Q: Which surface of the target does this binder cover?

A: The target is the PDZ domain of the human serine protease HTRA4. An 88-residue minibinder covers one of its helices and the neighboring strands, mainly using its own second helix and the preceding loop. All structures and binding outcomes here are computed, not measured.

Q: The target sequence is: LQMLSLTVPLSEELKMHYPDFPDVSSGVYVCKVVEGTAAQSSGLRDHDVIVNINGKPITTTTDVVKALDSDSLSMAVLRGKDNLLLTVIPET

The starting binder, our initial working design, is: SIFSEGEKREVGRLFRRILRLVRERYGVDVGMELEIRDVEDVFIARIVAFYLMNYEPVKAEVEQDPELQRLYRRFRELFSAVWRRKNQ

What does the binder replacement p.Val30Leu do?

A: Val30 sits in a loop against target Leu4. Predicted binding is essentially unchanged, so the replacement is set aside. Leucine makes the same hydrophobic contact, while binder Met32 loses touch with target Cys31.

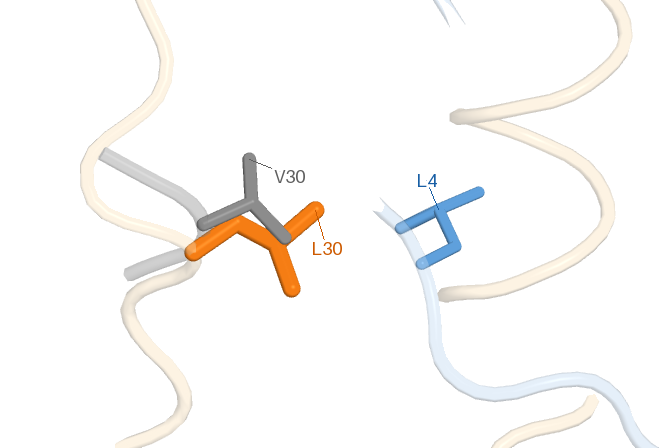
The p.Val30Leu site beside target Leu4, with the old side chain gray, the new one orange and target residues blue. These views use one predicted model apiece and draw its polar contacts as dashes; the text goes by what most predictions agree on, which may be fewer bonds.

Q: What about p.Glu33Asp/p.Phe50Leu/p.Tyr51Phe?

A: Loop residue Glu33 has a backbone hydrogen bond to target Gln2. In helix 2, Phe50 covers target Pro9, Leu10 and Glu13, and Tyr51 meets target Leu4 and Leu10. The combination underperforms in silico and is dropped. No reliable binding arrangement emerges, and no single replacement can be blamed.

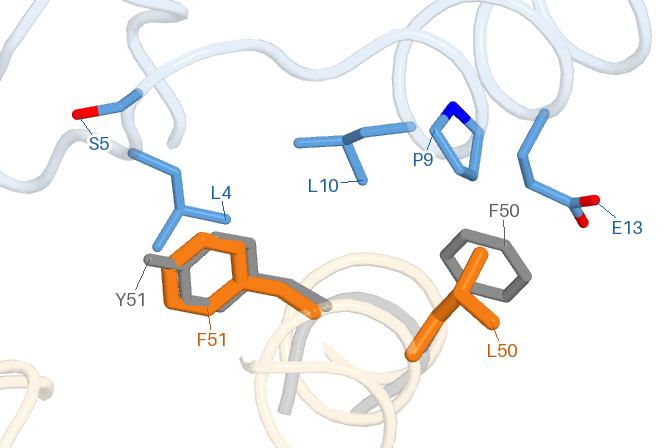
The p.Phe50Leu/p.Tyr51Phe sites with target Leu4, Pro9, Leu10 and Glu13.

Q: And p.Phe50Tyr alone?

A: This adds a hydroxyl to the ring lying on target Pro9, Leu10 and Glu13. The result is a poorer predicted binder, so phenylalanine stays. The variant's placement is uncertain, but a polar group may suit this largely nonpolar patch badly.

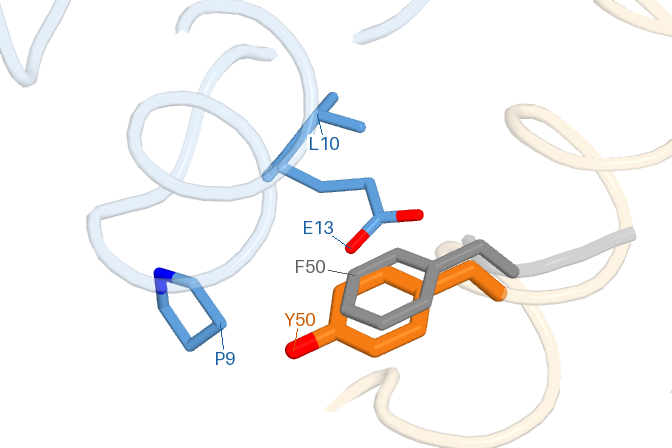
Target Pro9, Leu10 and Glu13 around p.Phe50Tyr.

Q: How does p.Glu40Ala/p.Phe43His/p.Ile44Tyr fare?

A: All three lie in helix 2. Glu40 hydrogen-bonds to target Tyr18 and His47, Phe43 rests against target His17 and Tyr18, and Ile44 touches target Cys31 and Lys32. The predicted loss is large, and the set is discarded. Without a dependable model of the complex, lost hydrogen bonds and crowding are only possible causes.

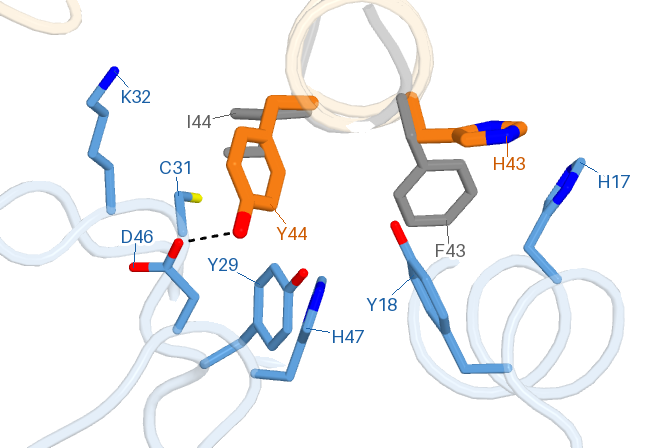
The p.Phe43His/p.Ile44Tyr sites with target His17, Tyr18, Cys31 and Lys32.

Q: What happens with p.Arg46Pro?

A: Arg46, in helix 2, forms a salt bridge with target Glu13 and leans on target His17. Proline is computed to be unfavorable and is not kept. The binder cannot be placed confidently. Proline cannot make the salt bridge and, lacking a backbone amide hydrogen, probably disturbs the helix.

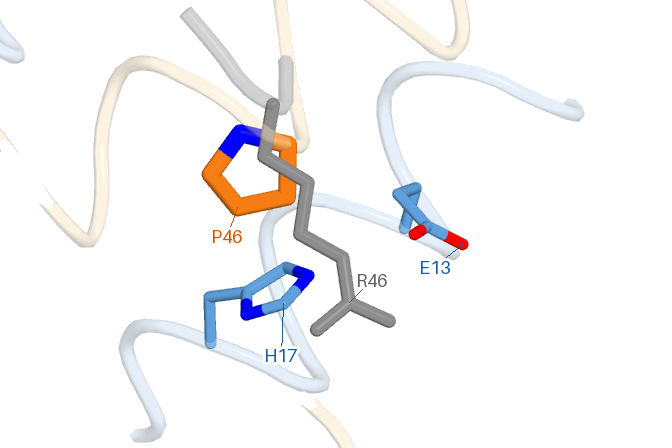
Target Glu13 and His17 beside p.Arg46Pro.

Q: What does p.Ile44Tyr do by itself?

A: It exchanges the side chain touching target Cys31 and Lys32 for a larger ring. This variant underperforms in silico, leaving the starting sequence as the working design. Its binding geometry is unresolved, though tyrosine may be too bulky here.

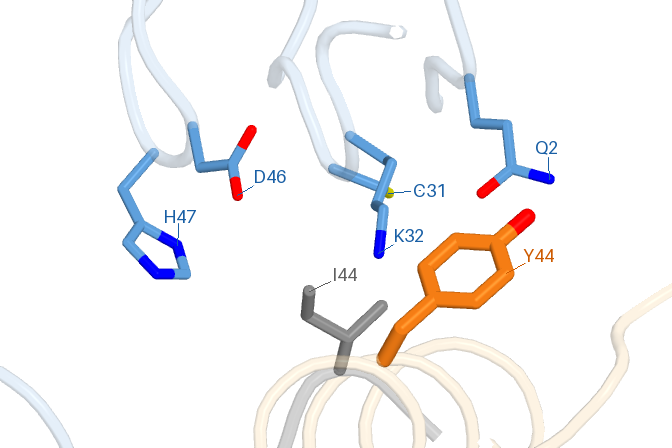
The p.Ile44Tyr site near target Cys31, Lys32 and His47.

Q: And p.Arg46Tyr?

A: This trades away arginine's salt bridge to target Glu13, next to its contact with target His17. It brings a large predicted gain and becomes the working design. Tyr46 hydrogen-bonds to Glu13 and lies against both target residues, while binder Phe43 gains contact with target His47. A rigid ring offering both packing and a hydrogen bond seems to suit this spot better than a flexible, charged chain.

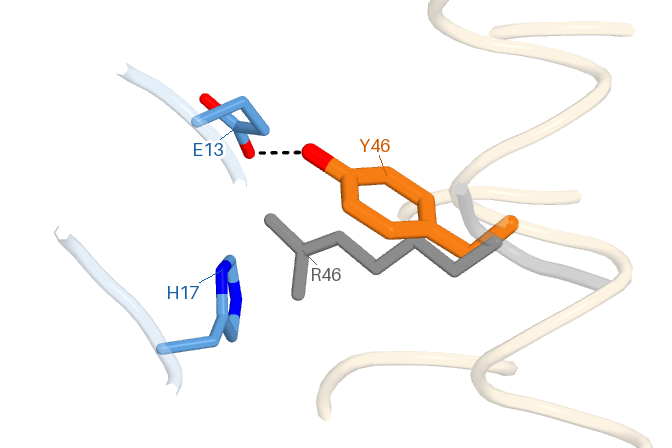
The p.Arg46Tyr site with target Glu13 and His17.

Q: What comes of p.Leu34Tyr?

A: Loop residue Leu34 only grazes target Gln2 and Lys32. The prediction hardly moves, so leucine remains. Tyrosine settles against target Gln2 while binder Ile44 loses target Lys32, possibly an even trade.

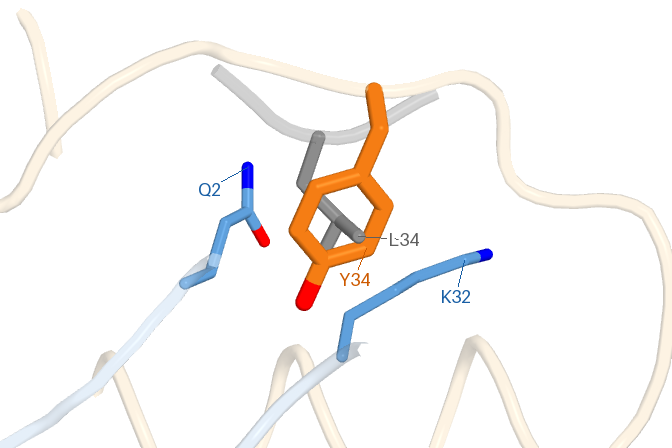
Target Gln2 and Lys32 near p.Leu34Tyr.

Q: How about p.Ile47Met?

A: Ile47, in helix 2, contacts target Leu14. Methionine performs comparably in silico and is not adopted. It reaches target Leu10 and Glu13 as well, but the cost of ordering a more flexible chain may offset that wider contact.

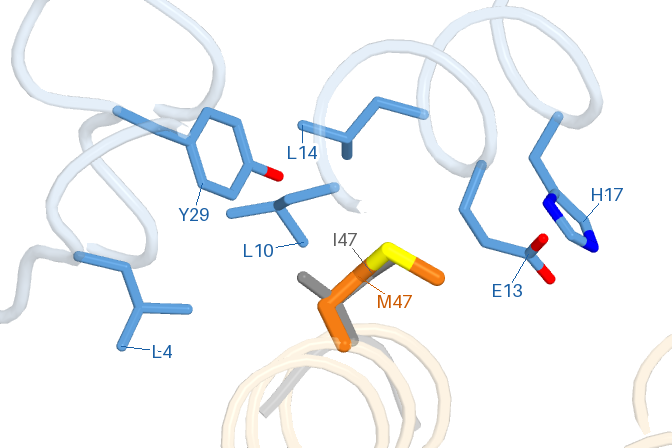
The p.Ile47Met site among target Leu10, Glu13, Leu14 and Tyr29.

Q: What is the effect of p.Ile44Ala?

A: It trims the side chain facing target Cys31 and Lys32 to a methyl group. The variant outperforms the working design in silico and takes its place. Ala44 scarcely reaches target Cys31, binder Leu34 now meets target Lys32, and binder Tyr51 leaves target Leu10. Together with the tyrosine result at position 44, this suggests a tight spot where less bulk lets the surfaces fit better.

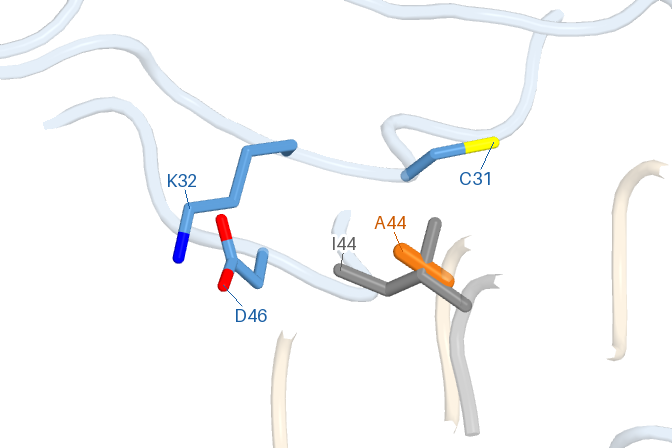
Target Cys31, Lys32 and Asp46 around p.Ile44Ala.

Q: And the round with p.Val30Met/p.Leu34Gly/p.Ile47Arg?

A: Val30 now only brushes target Leu4, Leu34 touches target Lys32, and Ile47 nestles among target Leu10, Leu14 and Tyr29. The trio is computed to be strongly unfavorable and is rejected. No trustworthy complex results. Burying arginine's charge in a hydrophobic patch is a plausible cause, but the loop replacements could contribute.

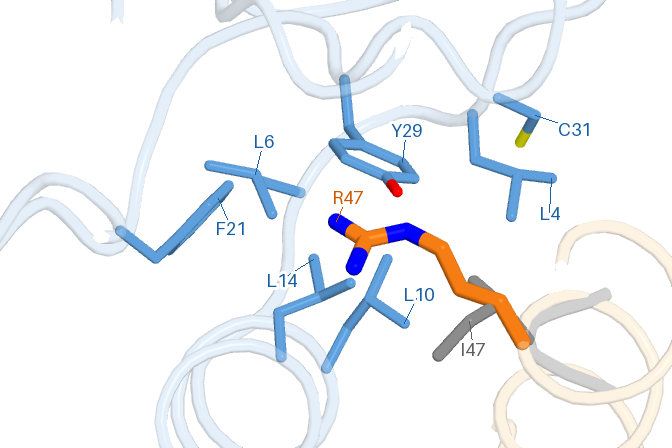
The p.Ile47Arg site, overlaid on the earlier design's pose, with target Leu10, Leu14 and Tyr29.

Q: What does p.Asp41Trp do?

A: Asp41, in helix 2, makes a salt bridge with target Lys32. Predicted binding stays level, and aspartate is retained. Tryptophan and binder Ala44 both contact that lysine as binder Leu34 lets go, and binder Val30 and Met32 gain backbone hydrogen bonds to target Gln2. These may compensate for the missing charge pair.

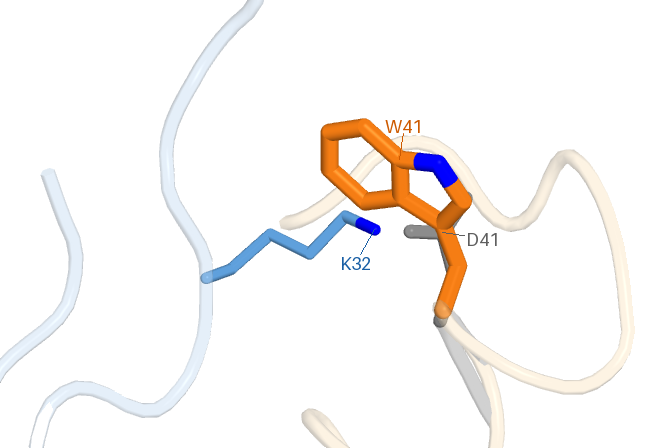
The p.Asp41Trp site beside target Lys32.

Q: What about p.Val30Leu/p.Glu33Asn/p.Phe43His?

A: Val30 and Glu33 lightly touch target Leu4 and Gln2, respectively, while Phe43 contacts target Leu14, His17, Tyr18 and His47. The set is neutral in silico and is not carried forward. Both loop contacts stay marginal. His43 keeps target His17 and Tyr18 and hydrogen-bonds to the former, which binder Tyr46 also touches. The new bond may make up for the smaller ring.

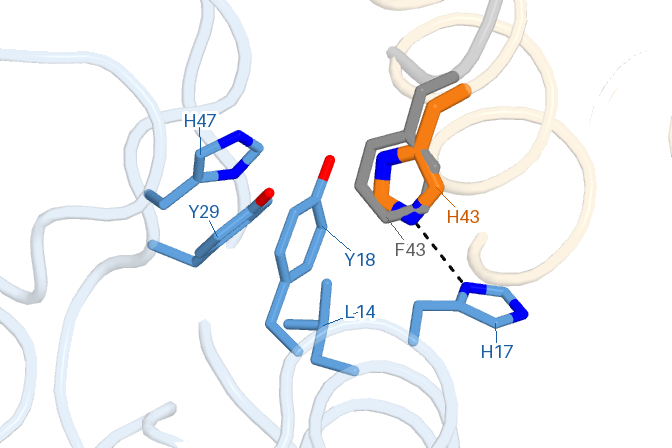
Target Leu14, His17, Tyr18 and His47 around p.Phe43His.

Q: And p.Ser4Thr/p.Phe43His/p.Phe50Val?

A: Loop residue Ser4 has no lasting target contact, Phe43 has those same four partners, and Phe50 covers target Pro9, Leu10 and Glu13. This is a poorer predicted binder and is dropped. Thr4 stays uninvolved and His43 behaves as before. Val50 misses target Pro9, which binder Asn54 picks up. Since histidine was tolerated in the previous round, losing the Phe50 ring is the likelier cause, though it is not isolated.

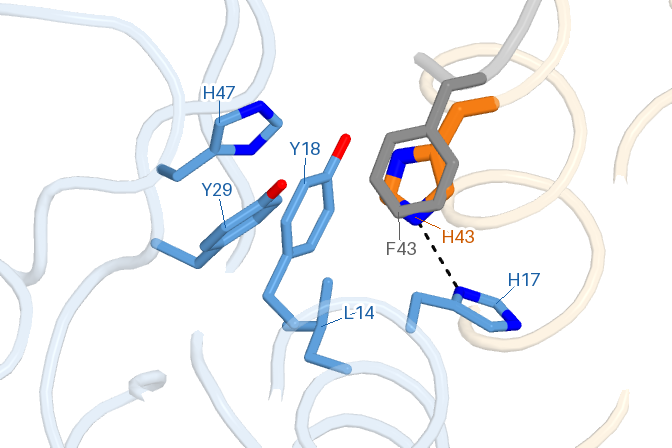
The p.Phe43His site in this combination, with target Leu14, His17, Tyr18 and His47.

Q: How does p.Phe3Val/p.Asp38Ser/p.Phe79His turn out?

A: Phe3 and Asp38 lie in loops without stable target contacts, and Phe79, in helix 4, touches target His17. There is no appreciable predicted change, so the working design stands. His79 keeps that contact and adds a hydrogen bond to it. Shifts elsewhere may cancel out: binder Tyr51 regains target Leu10, for example, while binder Glu40 loses its bond to target Tyr18.

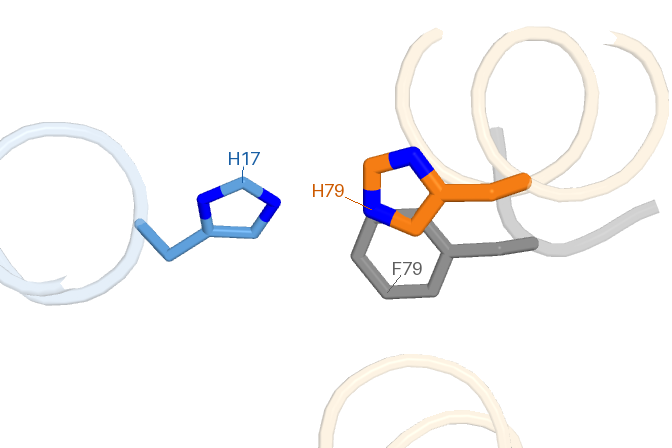
Target His17 beside p.Phe79His.

Q: What happens with p.Phe43Leu?

A: It removes the ring sitting among target Leu14, His17, Tyr18 and His47. A large predicted loss follows, and phenylalanine stays. Leucine holds only target His17 and Tyr18, and binder Trp83 loses the latter. Histidine had similarly reduced reach yet was tolerated in one combination, so a flat aromatic ring, or histidine's hydrogen bond, may supply what leucine lacks.

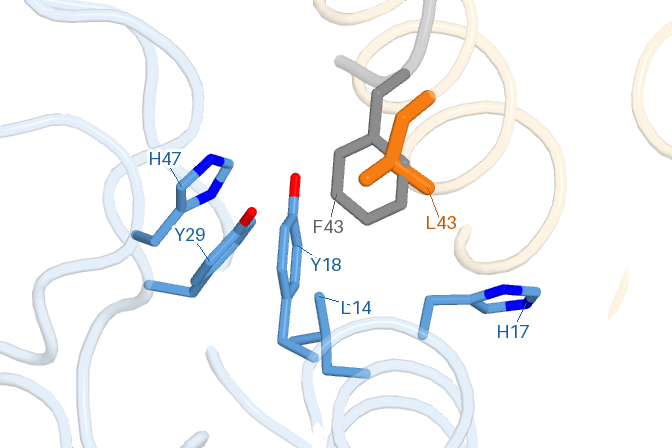
The p.Phe43Leu site with target Leu14, His17, Tyr18 and His47.

Q: And p.Phe43Leu/p.Phe50Leu/p.Phe79Leu?

A: These rings line the target helix, Phe50 near its Pro9 and the other two at its His17. The variant underperforms badly in silico and is discarded. Its contacts cannot be assigned reliably. Because p.Phe43Leu alone is so costly in the predictions, the share of the other two is unclear.

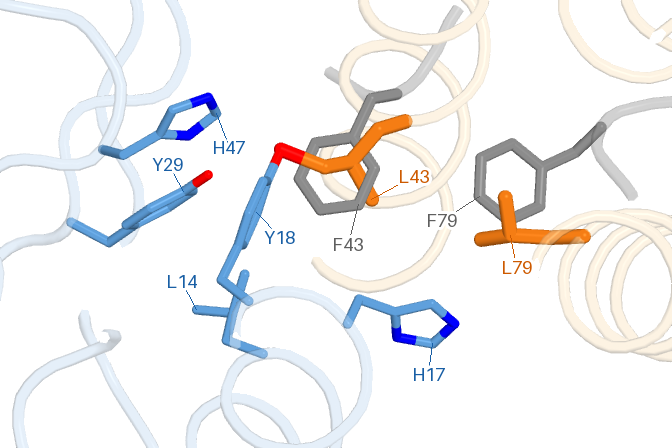
Target Leu14, His17, Tyr18 and His47 around p.Phe43Leu/p.Phe79Leu.

Q: What comes of p.Phe3Val/p.Val30Leu/p.Asn54Thr?

A: Neither Phe3 nor Asn54, in helix 2, contacts the target consistently, and Val30 skims target Leu4. This is a far better predicted binder and becomes the working design. Val3 remains uninvolved, while Leu30 and Thr54 just graze target Leu4 and Pro9. Binder Trp83 gains a hydrogen bond to target His17, and binder Ile47 exchanges target Tyr29 for Glu13. These small shifts do not readily explain the size of the effect. Only p.Asn54Thr has not appeared in a neutral round, but no variant isolates it.

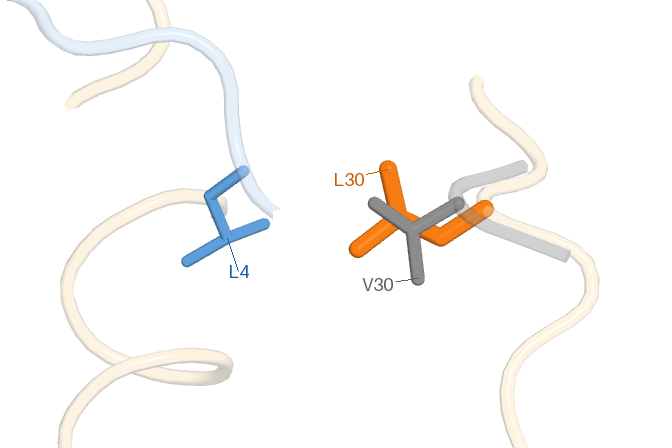
The p.Val30Leu site in this combination, beside target Leu4.

Q: What does p.Asp38Ser do alone?

A: Loop residue Asp38 has no persistent partner on the target. Computed binding is about the same, and the replacement is left out. Serine finds no partner either, which may explain the indifference, although binder Glu40 loses its hydrogen bond to target Tyr18.

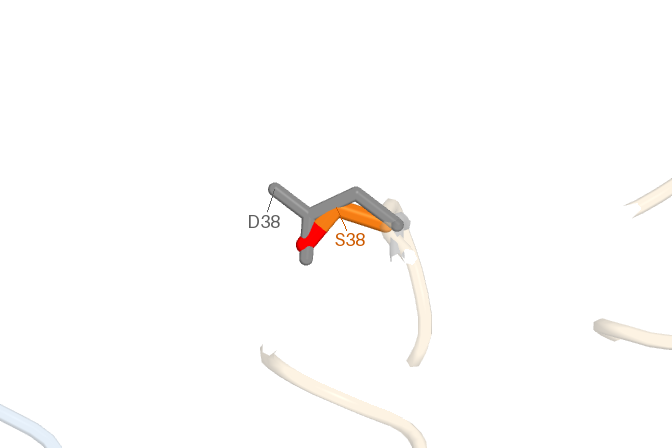
The p.Asp38Ser site, with no target residue close enough to draw.

Q: Where does that leave the design?

A: The best overall carries p.Phe3Val/p.Val30Leu/p.Ile44Ala/p.Arg46Tyr/p.Asn54Thr. It is a far better predicted binder than the start, with a confidently modelled interface.

Its sequence is: SIVSEGEKREVGRLFRRILRLVRERYGVDLGMELEIRDVEDVFAAYIVAFYLMTYEPVKAEVEQDPELQRLYRRFRELFSAVWRRKNQ

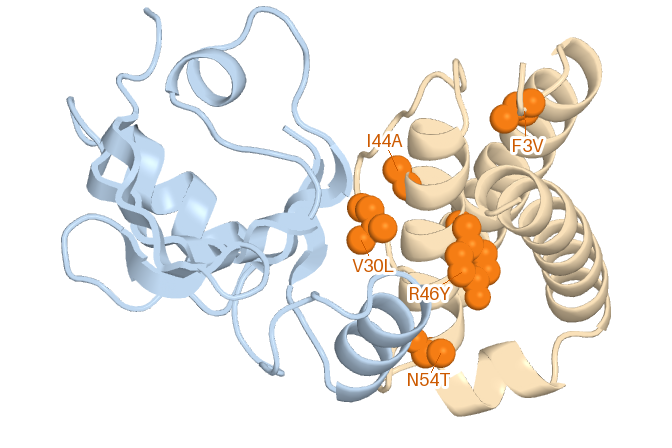
The whole final complex, with the target pale blue, the binder pale orange and side chains that differ from the start as orange spheres.

Q: What does this target want from a binder?

A: The predictions favor aromatic side chains along the target helix: binder Phe50 over target Pro9 and Leu10, binder Tyr46 hydrogen-bonded to target Glu13, and binder Phe43 among target Leu14, His17, Tyr18 and His47. Binder Phe79 and Trp83 add rings around target His17. Binder position 47 suits a hydrophobic chain such as isoleucine or methionine, and position 44 does best small. The salt bridge from binder Asp41 to target Lys32 appears replaceable, and binder loop positions 30 and 34 tolerate some variation.

In the binder, the predictions argue against leucine at 43, tyrosine at 44 or 50, and proline at 46. On the weaker evidence of combined replacements, they also discourage arginine at 47 and smaller aliphatic side chains at 50.